Biochemist: The target is a putative phage-associated protein from Lactococcus, possibly just one domain of it: MDKFEIQEPMNVANYIIERAKERKKPISNLHLQKVLYFLQAAFLVEYGEPIINGEFSRWSYGPVLKKVYESYKDNGSSSIEDLAPNISIDHNGWNILPPQNIKKEEFDEDSMSLLNNTIDTLLNESPWKLVERTHNQSLWSEYEADIREHQAKDYTNSEILNYFKSNKGEQIWK

The starting minibinder is: MDLDAMTVEQLAALMERTMSEEEPDEEFGEAIAEAFLAILAPADHDGDDLDEDDVERIWGALDRFYEFSRRRRRRRR

Co-folded model of the target and the binder:
């Protein structure tokens, strides 16, 4: 059995938002994107496998999961107060489902501890300091011209893994 | 104060004022920087054109705030 199963981006995002609220550290969309990025890096480094089934885009905003950004963009720079609605349509009309969230049964004790401890550590960092860190990474800065022209390719998991393994001081979850 | 309702010019002036105060409120400066990035993000997402003067003003302000932040970190070491 694997120590954890890969999760959909919105599942992880909503878990982070709820955990932030529980800790009285409300989170903006920008902060959320940086937490997601460093969380992916943590799992790639510690387990060799991604926790998030999605690729980060290179934006002026830093690394971004597009689907998560879309779900929370109406908050602007303000704190996210409510999870995005989870609505499905079937032959009986509109249905309101529980918000998307991680599948906790798909994590063992050690991987759940890494998840929670990494989130908590990153929630204590200011959003801007996390952005500054990502803008200073060659993974981002070498693409700055392409980013400003909206032509930059997405990050790959291999790029993220290789960067953080070569730059251990940037493993801020430790 | 609703930073998301401000124009780029207003945010830039507010950032310069914040950085020039005798005891700068660094957290407020960070909130302004976050609002700047929120203005840039729709163009990143949809490819919408922003006024080129606004883009230059945002990055100019962000660059100055980067330098401001670096100087404060050096003093703390």
């Amino acid at each position: 059995m694997d120590k954890f199963e890969i999760q959909e981006p919105m599942n992880v995002a909503n878990y982070i938002i709820e955990r932030a609220k529980e800790r009285k550290k409300p989170i903006s969309n920008l902060h959320l994107q940086k937490v997601l990025y460093f969380l992916q890096a943590a799992f790639l480094v510690e387990y060799g496998e991604p926790i998030i089934n999605g690729e980060f885009s290179r934006w002026s905003y830093g690394p971004v999961l597009k689907k998560v950004y879309e779900s929370y963009k109406d908050n602007g720079s303000s704190s996210i107060e409510d999870l995005a609605p989870n609505i499905s349509i079937d032959h009986n009309g509109w249905n309101i489902l529980p918000p998307q969230n991680i599948k906790k049964e798909e994590f063992d004790e050690d991987s759940m501890s890494l998840l929670n401890n990494t989130i908590d550590t990153l929630l204590n960092e200011s959003p801007w300091k996390l952005v500054e860190r990502t803008h200073n990474q060659s993974l981002w800065s070498e693409y700055e011209a392409d980013i400003r022209e909206h032509q930059a390719k997405d990050y790959t998991n291999s790029e993220i893994l290789n960067y953080f393994k070569s730059n251990k001081g940037e493993q801020i979850w430790k | 104060m609703d930073l998301d309702a401000m124009t780029v010019e207003q945010l830039a002036a507010l950032m310069e004022r914040t950085m020039s105060e005798e005891e700068p409120d660094e957290e407020f400066g960070e909130a302004i920087a976050e609002a700047f990035l929120a203005i840039l993000a729709p163009a990143d997402h949809d490819g919408d054109d922003l006024d080129e003067d606004d883009v230059e003003r945002i990055w100019g302000a962000l660059d100055r705030f980067y330098e401001f932040s670096r100087r404060r970190r050096r003093r703390r070491r």

Structural biologist: Every structure and outcome here is computed, and none is measured.

Biochemist: Does swapping the binder's Ala41 for methionine, Ala41Met, make a better binder?

Structural biologist: No, it's predicted to be far poorer, so the start remains our working design. In helix 2, alanine sits against the target's Tyr61 and Tyr69. Methionine trades Tyr61 for the target's Trp59, and neighbouring binder residues lose contacts, though that hardly explains so large a drop.

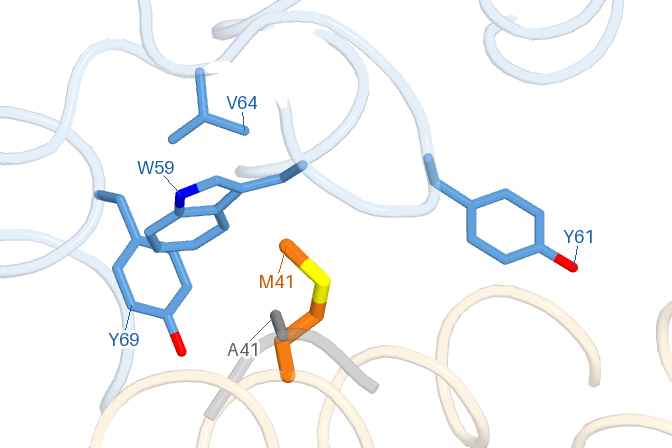
Ala41Met near target Trp59, Tyr61 and Tyr69, with the old side chain gray, the new orange and target residues blue. Dashes in these pictures mark polar contacts in a single prediction; the text follows the consensus of the predictions, so the two can differ.

Biochemist: Does combining Glu30Pro, Leu37Val and Ala41Tyr hurt or help?

Structural biologist: It hurts predicted binding badly. Tyr41 hydrogen-bonds to the target's Tyr61 backbone, but Pro30 loses the bond to target Ser126, and the shorter Val37 no longer reaches target Leu30 or Val131. No single swap can be blamed.

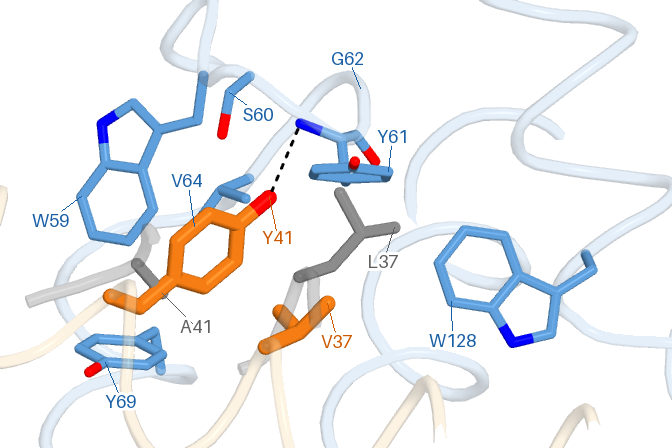
Ala41Tyr and Leu37Val near target Trp59, Tyr61, Tyr69 and Trp128.

Biochemist: Suppose I say Ala33Gly, Leu40Ala, Ala43Ser and Tyr66Glu would impair recognition. True?

Structural biologist: True, severely, by prediction, and no reliable complex emerges. The original residues meet the target's Trp128, Ser60, His150 and Glu132, respectively. Glycine may loosen helix 2, and Glu66, in helix 3, could repel Glu132.

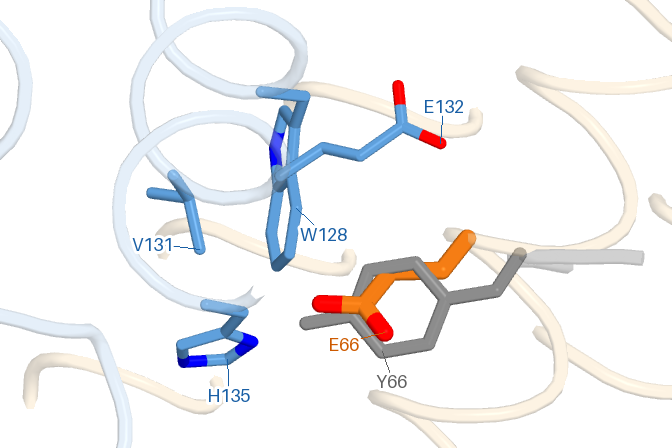
Tyr66Glu near target Trp128, Glu132 and His135.

Biochemist: Would Ala33Tyr, Glu34Tyr and Phe65Leu be a gain or a loss?

Structural biologist: A large predicted loss, with the binder's placement uncertain. Its Ala33 and Phe65 originally flank the target's Trp128, while Glu34 hydrogen-bonds to target Ser28. The bulky tyrosines may crowd that patch.

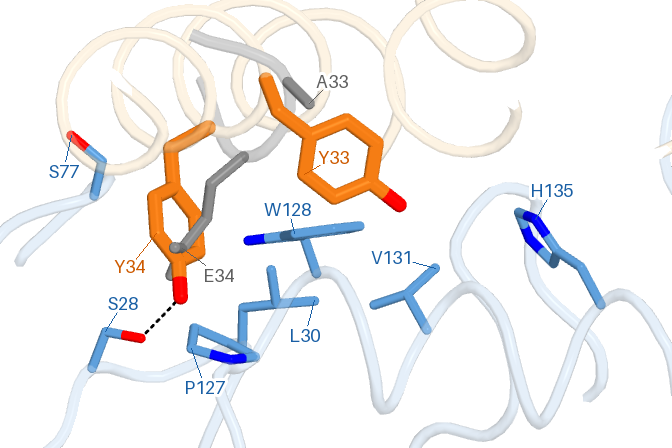
Glu34Tyr and Ala33Tyr near target Ser28, Leu30, Pro127 and Trp128.

Biochemist: Which way does Ala41Glu shift affinity?

Structural biologist: Neither way; predicted affinity is about unchanged, and we keep alanine. Glutamate trades the target's Tyr61 for Trp59 just as methionine does, so these contacts don't explain their different outcomes.

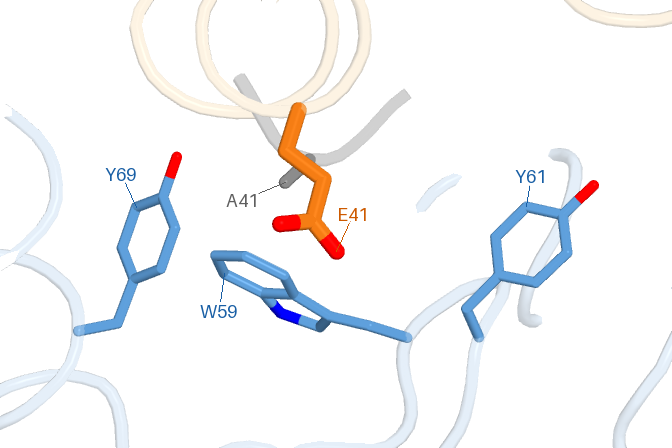
Ala41Glu near target Trp59, Tyr61 and Tyr69.

Biochemist: After Ala38Ser, Asp44Ser and Leu62Met, how well does the candidate bind?

Structural biologist: Far less well, the model suggests, and it finds no trustworthy arrangement. Originally Ala38 touches target Ser77, Leu62 touches target Trp128, and Asp44 hydrogen-bonds to the side chain and backbone of target Ser60. Serine may replace that carboxylate poorly, but the swap isn't isolated.

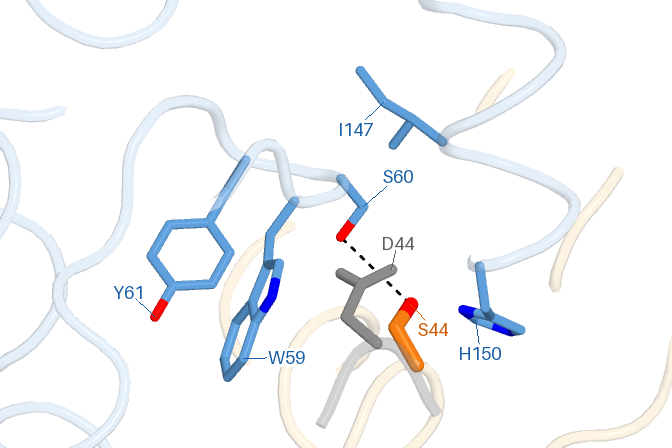
Asp44Ser near target Trp59, Ser60 and His150.

Biochemist: Is a candidate with Leu37Ile, Ala41Met, Asp44Glu and Tyr66Lys a better binder?

Structural biologist: Yes, it's predicted to be better, and becomes the working design. Ile37 keeps the target's Leu30, Tyr61 and Trp128 but drops Val131. The longer Glu44 still bonds to target Ser60 and reaches His150. Lys66 leaves target Glu132, only grazing Trp128 and His135. Met41 again meets target Trp59 and Tyr69; since it does badly alone, its effect seems to depend on its companions.

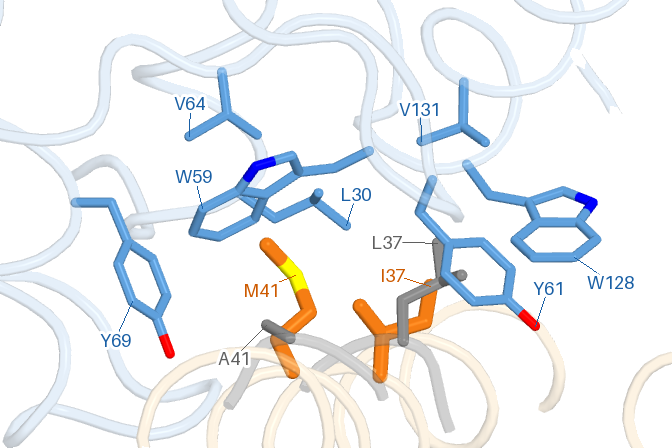
Leu37Ile and Ala41Met near target Leu30, Trp59, Tyr61, Tyr69 and Trp128.

Biochemist: Does Leu40Ile help or hurt?

Structural biologist: It helps predicted binding, so we carry it forward. Either side chain rests against the target's Tyr61, but now the binder's Met41 reaches that ring too. Isoleucine's branching close to the backbone may make a snugger hydrophobic fit.

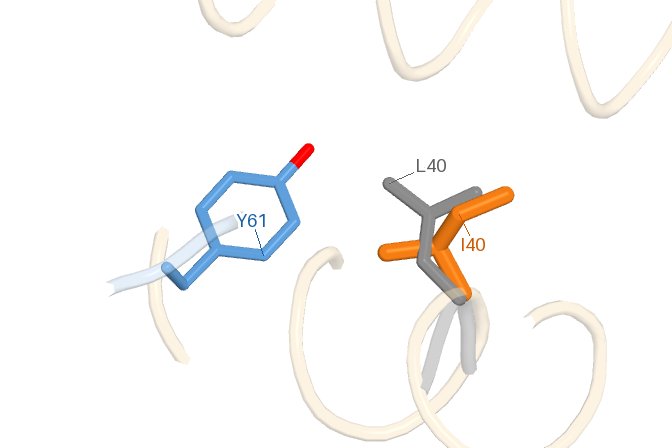
Leu40Ile beside target Tyr61.

Biochemist: Would Ile37Leu, Pro42Lys, Ala61Ser and Ser69Met impair recognition?

Structural biologist: Yes, predicted recognition suffers greatly. Leu37 keeps isoleucine's partners, and Lys42's backbone bonds to target Tyr69, which proline only brushes. Binder positions 61 and 69 make no lasting contact. However, Ile40 loses target Tyr61 and Glu34 loses target Ser77, perhaps because helix 2 shifts.

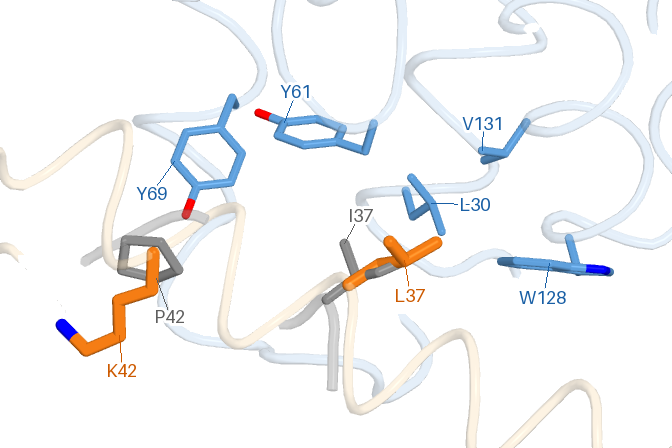
Ile37Leu and Pro42Lys near target Leu30, Tyr61, Tyr69 and Trp128.

Biochemist: Is His45Phe a gain or a loss?

Structural biologist: A predicted loss. Phenylalanine keeps histidine's contact with the target's Trp59 and adds target Lys66, but the binder's neighbouring Asp46 loses its hydrogen bond to target Tyr69 and its contact with Lys73. Here the extra nonpolar surface may not repay that cost.

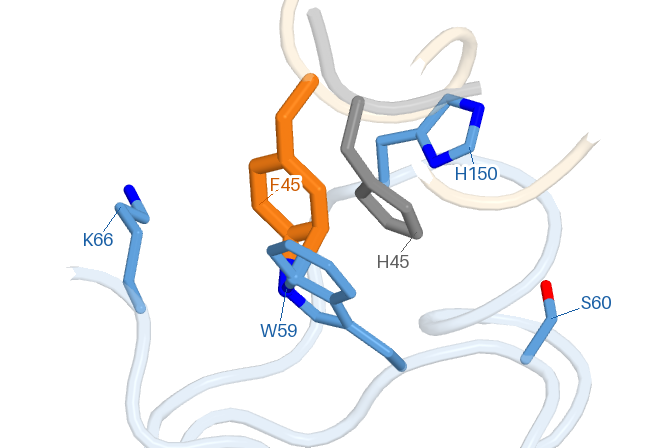
His45Phe near target Trp59 and Lys66.

Biochemist: Where does affinity go with Asp4Asn, Ile37Leu, Met41Gly and His45Phe?

Structural biologist: Sharply downward, in the prediction. Asn4, in a binder loop, retains bonds to the target's Ser77 and Ser78 but loses contact with Gly76 and the Ser78 backbone. Leu37 adds target Val131, and Phe45 adds Tyr69 and Glu70. Gly41, though, scarcely reaches the target's aromatic rings, and Glu34 loses its bond to target Ser28.

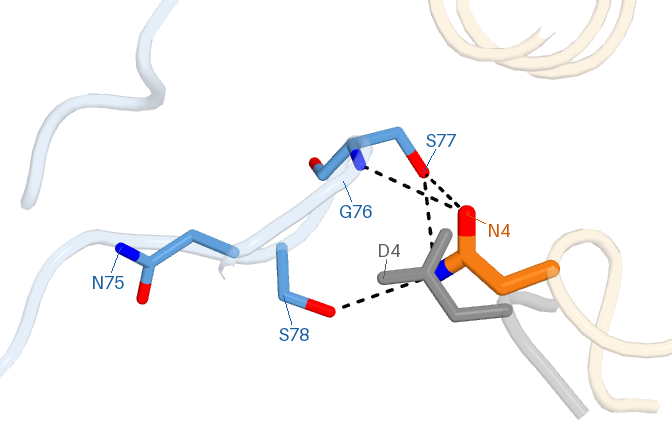
Asp4Asn near target Gly76, Ser77 and Ser78.

Biochemist: How well does it bind with Met41Gly alone?

Structural biologist: Less well than before, by prediction. Methionine lies against the target's Trp59, Tyr61 and Tyr69, whereas glycine just skims Tyr69. It probably leaves a gap and makes the helix more flexible.

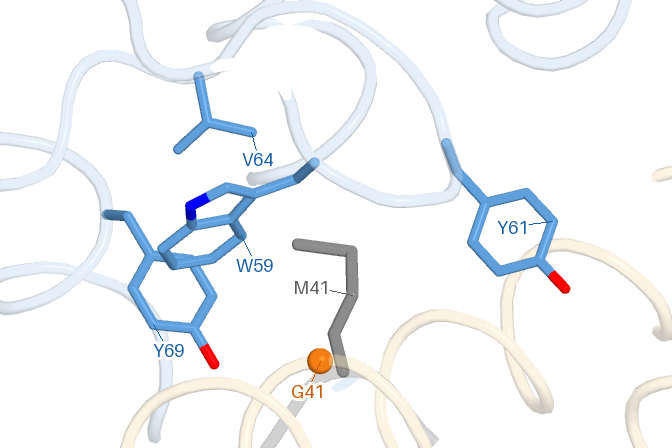
Met41Gly near target Trp59, Tyr61 and Tyr69.

Biochemist: Does Glu22Pro make a better binder?

Structural biologist: No, they're predicted to be on par, so glutamate stays. Neither residue holds a contact with the target from this binder loop.

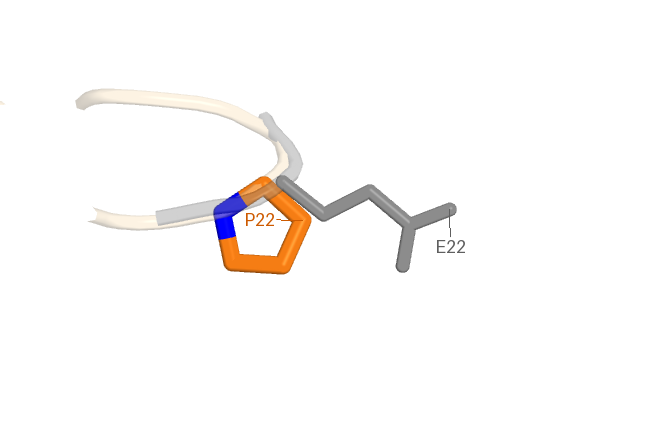
Glu22Pro, with no target residue close enough to draw.

Biochemist: Do His45Phe, Trp59His and Ser69Met together hurt or help?

Structural biologist: They help predicted binding, giving a new working design. Phe45 extends from the target's Trp59 to Tyr69 and Glu70. In helix 3, the binder's Trp59 only grazes target Tyr61, whereas His59 hydrogen-bonds to it and touches Arg148. Met69, like serine, stays at the fringe of target Trp128 and Glu132. The binder's Asp46 loses its bond to target Tyr69 but also escapes Glu70's like charge. Phe45 loses on its own, so its partners seem to matter, though their shares are unclear.

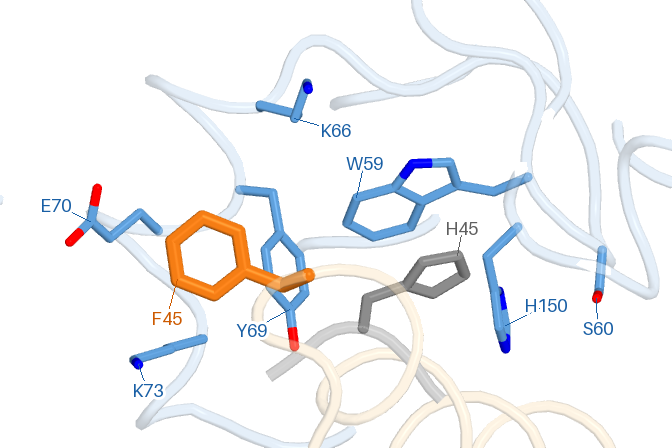
His45Phe near target Trp59, Tyr69 and Glu70.

Biochemist: Gly60Glu would impair recognition. True?

Structural biologist: Not true; predicted recognition stays steady, and we keep glycine. This position in the binder's helix 3 has no persistent target contact either way.

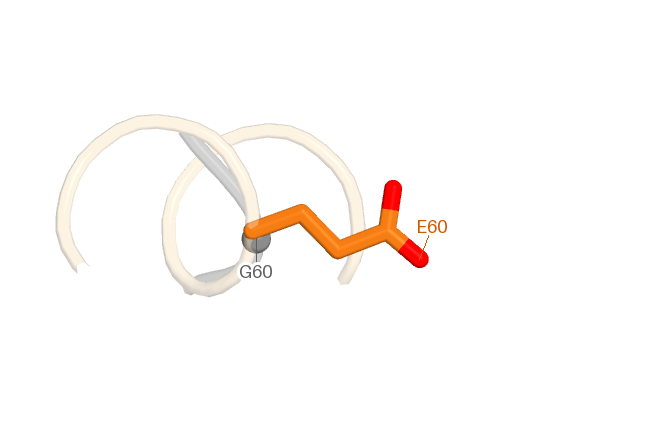
Gly60Glu, with no target residue near enough to show.

Biochemist: Would Pro42Leu be a gain or a loss?

Structural biologist: A large predicted loss, with no dependable placement. Proline makes only glancing contact with the target's Tyr69, so contacts don't explain it. Its rigid ring may shape helix 2, which would also fit the poor Pro42Lys candidate.

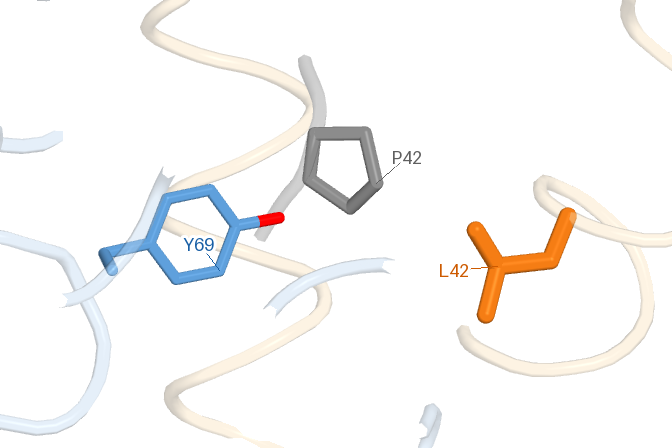
Pro42Leu laid onto the earlier design's pose, near target Tyr69.

Biochemist: Which design comes out best overall?

Structural biologist: The one carrying Leu37Ile, Leu40Ile, Ala41Met, Asp44Glu, His45Phe, Trp59His, Tyr66Lys and Ser69Met. It is predicted to bind far better than the start, with a confidently modelled interface: MDLDAMTVEQLAALMERTMSEEEPDEEFGEAIAEAFIAIIMPAEFDGDDLDEDDVERIHGALDRFKEFMRRRRRRRR

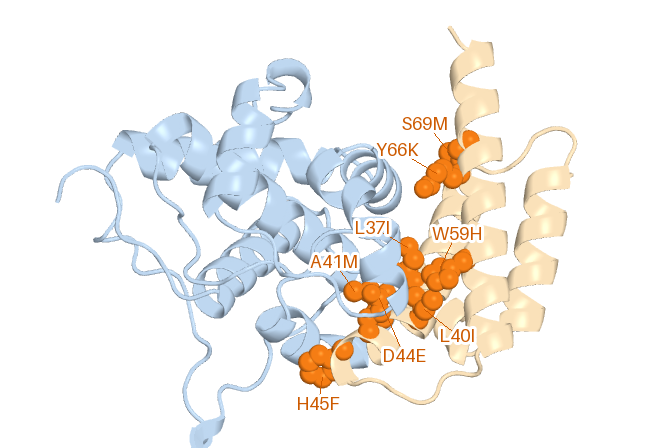
The final complex, with the target pale blue, the binder pale orange and side chains differing from the start as orange spheres.

Biochemist: What does this target want from a binder?

Structural biologist: The predictions favor nonpolar cover for its aromatic rings. The binder's small Ala33, with Ile37, Leu62 and Phe65, surrounds target Trp128. Ile40 suits target Tyr61, and is the only swap that helps by itself. Met41 and Phe45 cover target Trp59 and Tyr69, but each appears in an improved design only when introduced with other swaps.

Polar groups secure the edges. The binder's acidic Asp4, Glu30, Glu34 and Glu44 hydrogen-bond to the target's Ser77 and Ser78, Ser126, Ser28 and Ser60, respectively. Binder His59 bonds to target Tyr61 and Lys66 to His135, while Arg73 pairs with Glu132.

The predictions favor keeping binder Pro42 and avoiding glycine at 41. Less certainly, since they come from combined swaps, they warn against bulky rings at 33 and 34, serine at 44 and glutamate at 66. The swaps at binder positions 22 and 60, away from the target, make little difference.